Side-chain swaps in a minibinder against universal stress protein F

The target, universal stress protein F, had the sequence: MYRKILVPVDLSRTAQMSKALNTAIDIAKHYNAKLCYIAVTNTNPSAAAHNPEELAKKLNTFAQEQGKLHGVATDSKVISTADTAVELDDRLLESIKETGADLVIMASHSPGTGDRLHILHSNGANIVRHSNVSVFVVRED

The starting minibinder, 87 residues long, had the sequence: MELEVIYDNEKIRIVAALGDNAVFVEIKGDKNAGDMAIGANRNPENGLIELIIVFDGKVYEREVPADISEEELKEEIAKFVKEVLAQ

The site combined a target strand, S134 to R139, with a helical face bearing T23, D26, I27, H30 and Y31. Beside these lay the target's N-terminal M1 and Y2 and a helical stretch around V128. At the start, binder A37, I52 and V54 covered hydrophobic surface that included target I27 and F136, while binder E26 paired with target R139.

No affinities were measured, and all structures and outcomes here are predictions. Each trial altered the best design up to that point, called the parent sequence, and was compared with it.

Trial 1 swapped V to E at position 15, in binder strand 2, and predicted affinity was higher. Neither side chain held a steady contact with the target, so no direct interaction explained the gain. The binder shifted, bringing its A22 against target S134 and its N41 to target Y2 and the D102 backbone. E15 was carried forward.

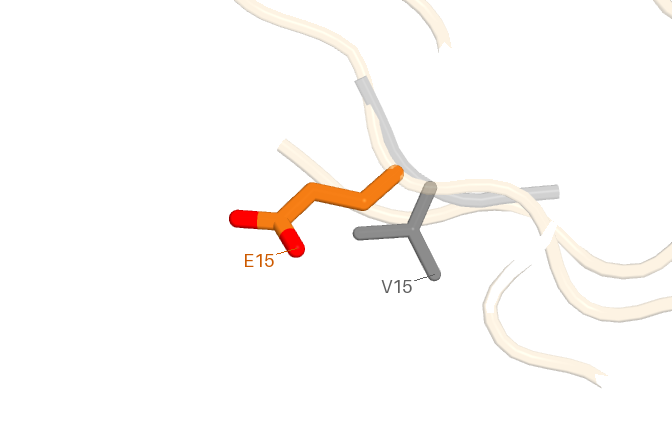
V to E at position 15, with the old binder laid onto the new pose, the old side chain gray and the new one orange; target residues, blue in close-ups, are too distant to appear. Each close-up shows one of several predicted models, with close polar atoms joined by dashes; a bond that most other predictions lack is treated as absent in the text.

Trial 2 combined A to N at position 22 with V to I at position 59, giving a poorer predicted binder. In strand 3, N22 stayed against target V128 and hydrogen-bonded to the backbone of target V128, S131 and V133, but lost alanine's contact with S134. In strand 6, I59 kept target I27 and H30 and lost D26. The new hydrogen bonds may not have repaid the cost of stripping water from an amide, though neither swap was tested alone. Both were dropped.

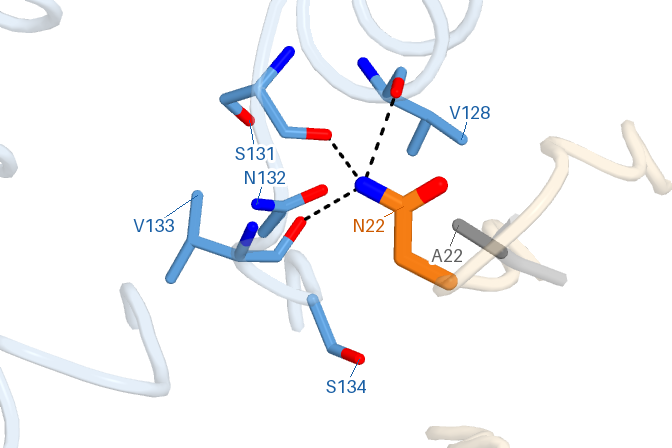
A to N at position 22, with target V128 and S131 to S134.

In trial 3, I to L at position 27 and E to H at position 50 left predicted affinity about the same. Either side chain at binder position 27, in strand 3, only grazed target R139. In strand 5, H50 retained glutamate's hydrogen bond to target Y2 but exchanged contact with Y31 for contact with target M1, possibly an even trade. The parent sequence stood.

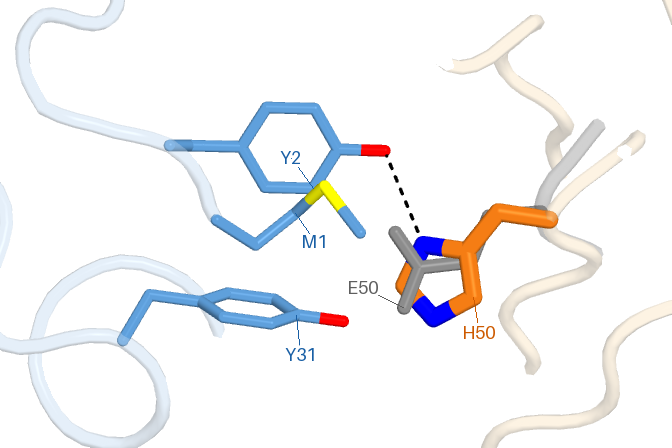
E to H at position 50, with target M1, Y2 and Y31.

Trial 4 paired E to H at position 50 with E to D at position 61, and predicted affinity was much higher. Here H50 preserved the hydrogen bonds to target Y2 and Y31 and extended its packing from Y31 to target M1 and Y2. In strand 6, the shorter D61 still hydrogen-bonded to target Y31 but no longer lay against it. The contrast with trial 3 suggested that aspartate left room for the histidine ring to settle among the tyrosines. Both swaps entered the parent sequence.

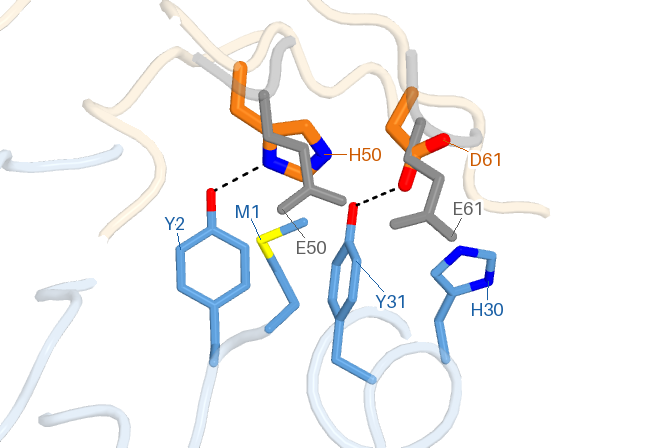
E to H at position 50 and E to D at position 61, with target M1, Y2, H30 and Y31.

Trial 5 introduced A to Q at position 37 and I to M at position 52, with little change in predicted affinity. In strand 4, Q37 kept alanine's contacts with target F136 and V138 and added a hydrogen bond to the R139 backbone. In strand 5, M52 touched the same target residues as isoleucine: Y2, I27, Y31 and F136. The binder moved and lost backbone hydrogen bonds to target K19 and S134, so gains and losses may have cancelled. The pair was not adopted.

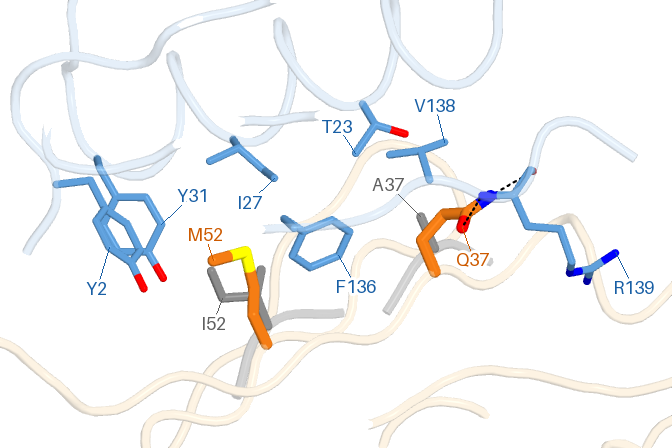
A to Q at position 37 and I to M at position 52, with target Y2, I27, Y31, F136, V138 and R139.

The swaps in trial 6, D to L at position 20, N to F at position 41 and E to A at position 63, were together expected to reduce affinity. Loop residue L20 gained contact with target A125 and V128, while A63 lost a marginal contact with target M1. In strand 4, N41 had hydrogen-bonded to target S134 and the D102 backbone; F41 lay along S134 to F136 without those bonds, and the pose changed. Losing this polar anchor plausibly outweighed the added hydrophobic contact, although its share was not isolated. None was kept.

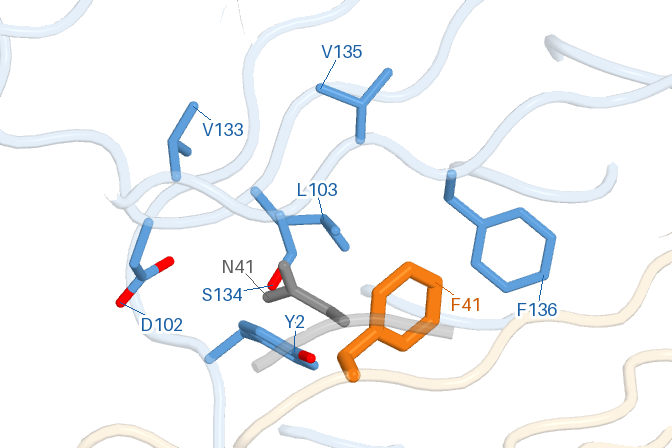
N to F at position 41, with target Y2, D102, L103 and V133 to F136.

Trial 7 swapped M to Y at position 36, N to V at position 43 and I to F at position 52, producing a much poorer predicted binder. The binder loop at position 36 lost its backbone hydrogen bond to target K19, and position 43, in strand 4, lost contact with target M1. F52 reached target L103 in place of Y31, perhaps because a rigid ring fitted the space differently. Any of these could have contributed, and all were discarded.

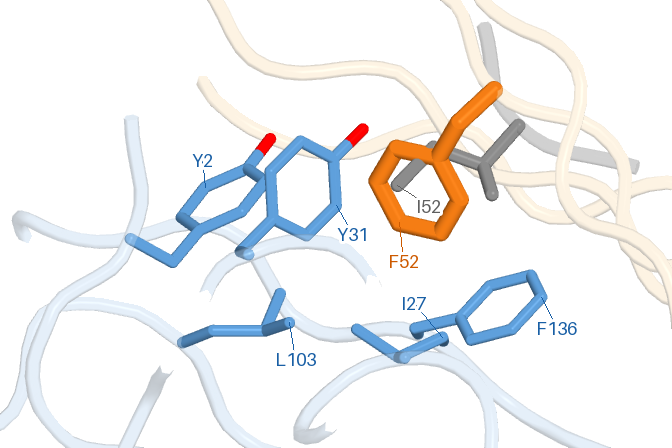
I to F at position 52, with target Y2, I27, Y31, L103 and F136.

With A to V at position 33, G to D at position 34 and G to A at position 39, trial 8 gave far lower predicted affinity. In the binder loop, position 33 still had no lasting target contact, and D34 kept the backbone hydrogen bond to target K19. In strand 4, A39 pressed on target F136, which glycine had only brushed. The binder shifted and its V23 lost a backbone hydrogen bond to target S134. Crowding at F136 or reduced loop flexibility could have been responsible. The parent sequence was retained.

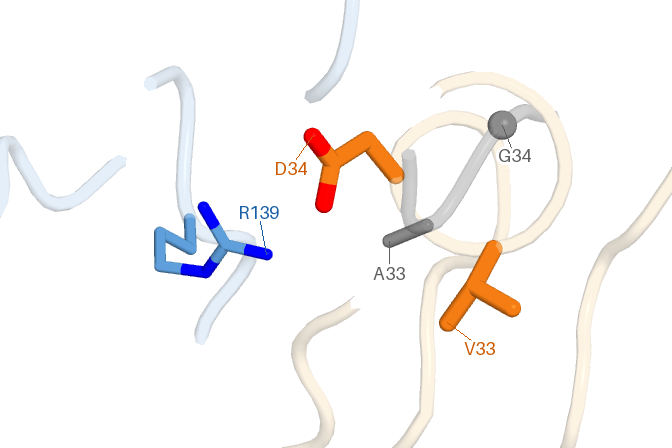
G to D at position 34 and A to V at position 33, with target R139.

Trial 9 tested G to V at position 39 with E to Y at position 45, a pair expected to reduce affinity greatly. Loop residue Y45 turned faint contacts with target M1 and R3 into packing and hydrogen bonds, and V39 met target F136. However, binder V23 again lost its bond to target S134, and binder N41 let go of target D102 and L103. A side chain at position 39 may have propped the surfaces apart. Neither swap was carried forward.

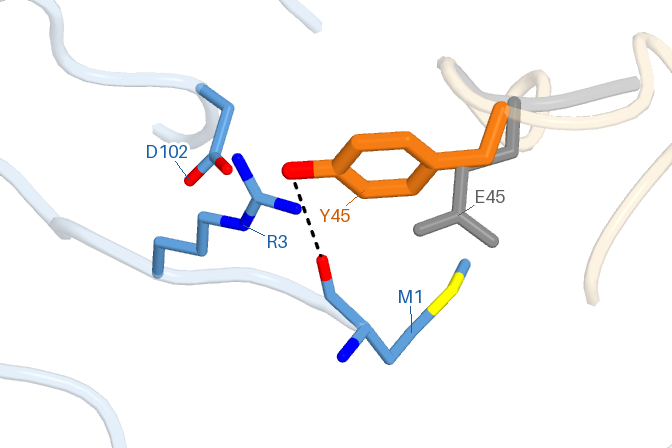
E to Y at position 45, with target M1, R3 and D102.

Trial 10 swapped D to E at position 61 alone, and predicted affinity was lower. The longer side chain kept the hydrogen bond to target Y31 and also reached H30, but binder H50 lost its bond to target Y2, and binder N41 lost target D102 and L103. In this background aspartate was favored, perhaps because it accommodated those other contacts, and it stayed.

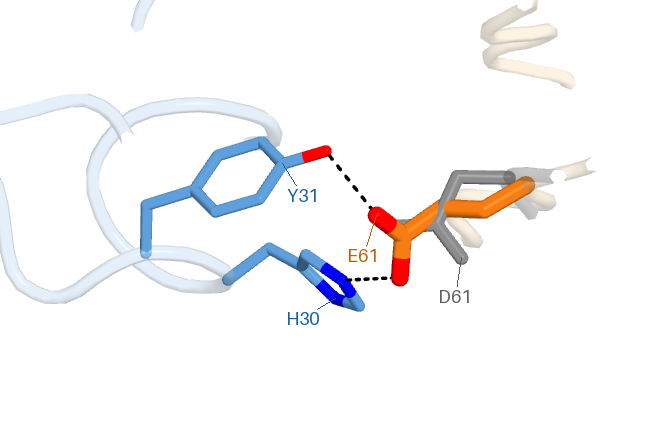
D to E at position 61, with target H30 and Y31.

In trial 11, I to M at position 52 yielded a poorer predicted binder and was set aside. Both residues contacted target Y2, I27, Y31 and F136, and only the contact of binder N41 with target L103 disappeared, so the contacts explained little. Flexible methionine may have cost more to order than branched isoleucine. The result also implied that Q37 had offset this penalty in trial 5.

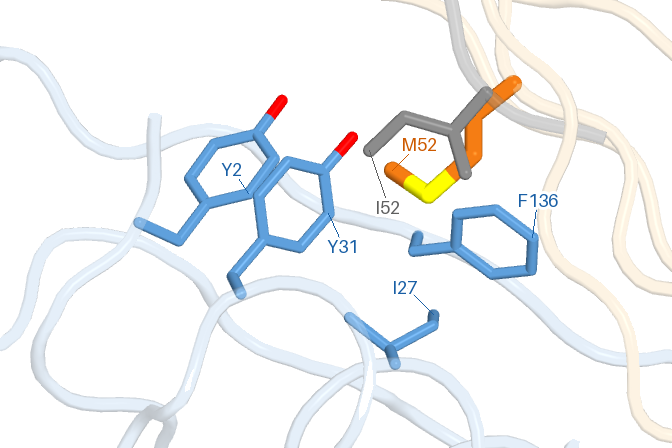
I to M at position 52, with target Y2, I27, Y31 and F136.

Trial 12 brought together G to E at position 19, A to Q at position 37 and D to E at position 61, a set expected to enhance affinity. In strand 2, where glycine had made no steady contact, E19 formed a salt bridge with target R129. Q37 again added a hydrogen bond to the target R139 backbone, and E61 engaged target H30 as well as Y31. The binder repositioned, losing backbone bonds to target K19 and S134 while its N41 bonded to the target V135 backbone. Given trial 10, E19 and Q37 seemed the likelier contributors, though neither was isolated. All three passed into the parent sequence.

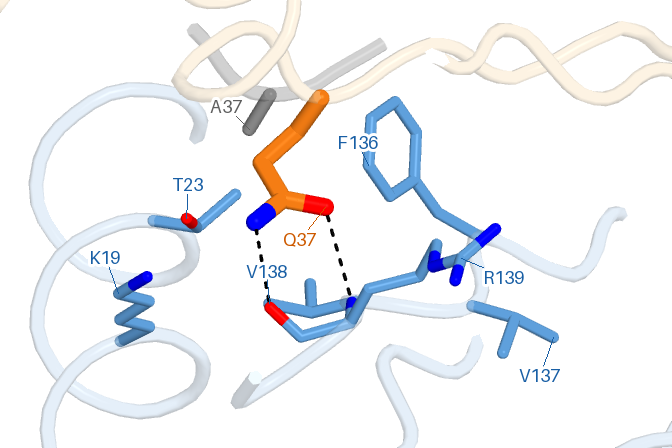
A to Q at position 37, with target K19, T23 and F136 to R139.

Trial 13 changed E to Y at position 26, in strand 3, and predicted affinity fell sharply. Tyrosine rested against target R139 but could not reproduce glutamate's salt bridge, and binder A22 lost contact with target V128. The arginine appeared to need an opposite charge more than an aromatic surface, and E26 remained.

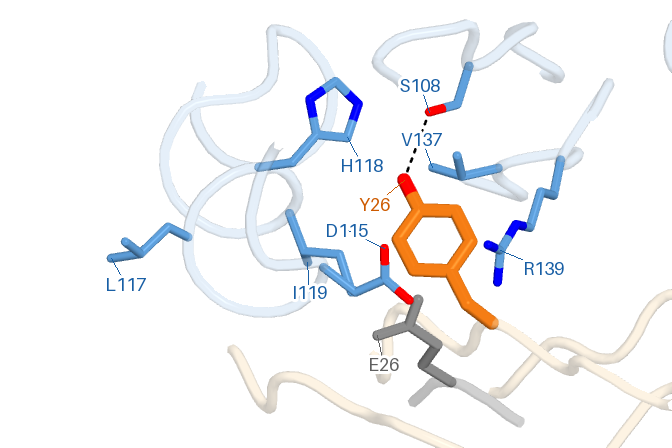
E to Y at position 26, with target residues including L117, V137 and R139.

In trial 14, H to A at position 50 made a far poorer predicted binder. In this parent sequence H50 packed only against target M1, as did alanine, so the local contacts did not account for the drop. The pose moved, however, separating binder V54 from target F136 and breaking the bond from binder E61 to target H30. The histidine's bulk may have helped to seat the binder, and it was retained.

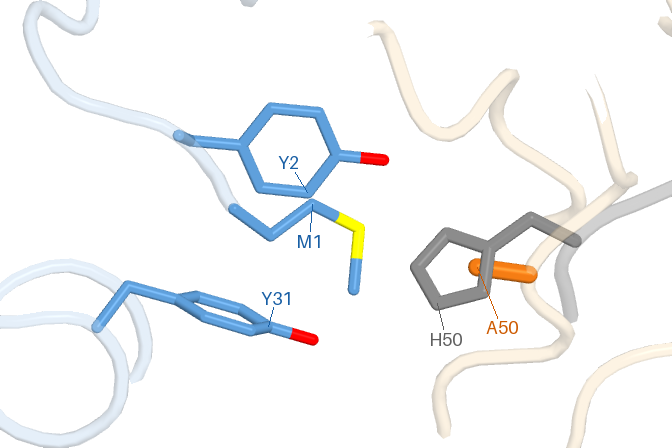
H to A at position 50, with target M1, Y2 and Y31.

Trial 15 swapped I to Y at position 52, and predicted affinity was much lower. Isoleucine had touched target Y31 and F136, whereas tyrosine kept only F136, and binder V59 lost target D26. Phenylalanine had likewise lost Y31 in trial 7, suggesting that this hydrophobic recess was poorly shaped for a ring. I52 stayed.

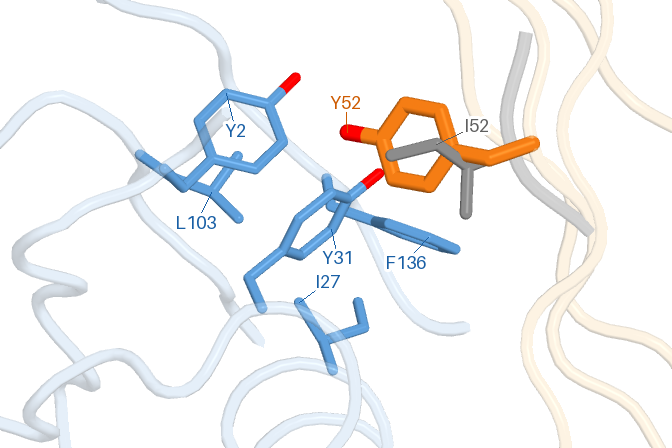
I to Y at position 52, with target Y2, I27, Y31, L103 and F136.

The swaps in trial 16, I to L at position 38 and G to S at position 39, both in strand 4, were expected to reduce affinity markedly. L38 remained at the margin of target F136 and lost a slight contact with V137. S39 packed against target F136, as alanine and valine had. This again pointed to crowding, although position 39 was never changed alone. The parent sequence was unchanged.

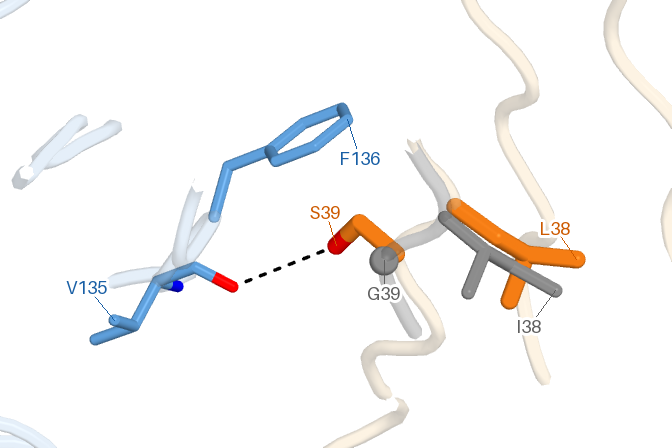
G to S at position 39 and I to L at position 38, with target V135 and F136.

The best design overall was that of trial 12, a far better predicted binder than the start. It carried E15, E19, Q37 and H50, with position 61 back at its starting glutamate, and had the sequence: MELEVIYDNEKIRIEAALEDNAVFVEIKGDKNAGDMQIGANRNPENGLIHLIIVFDGKVYEREVPADISEEELKEEIAKFVKEVLAQ

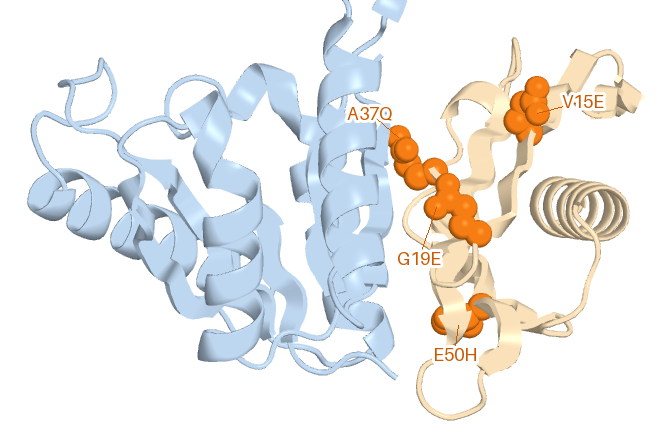
The whole final complex, with the target pale blue, the binder pale orange and side chains that differ from the start as orange spheres.

Overall, the predictions favored a binder sheet with compact hydrophobic residues in the middle and polar partners around them. Binder I52, V54 and V59 covered the target's helical face and F136, with isoleucine preferred at position 52. Acidic E26 and, less certainly, E19 suited target R139 and R129. The amides of binder Q37 and N41 bonded to the target's strand backbone, H50 suited the target's N-terminus, and E15 was favored without any direct contact. Position 61 offered an acid to target Y31, with aspartate preferred in the only isolated comparison, though the best design carried glutamate. The predictions argued against methionine or an aromatic ring at position 52, alanine at 50 and losing the charge at 26, and, from combined swaps only, against phenylalanine at 41 and replacing the glycine at 39.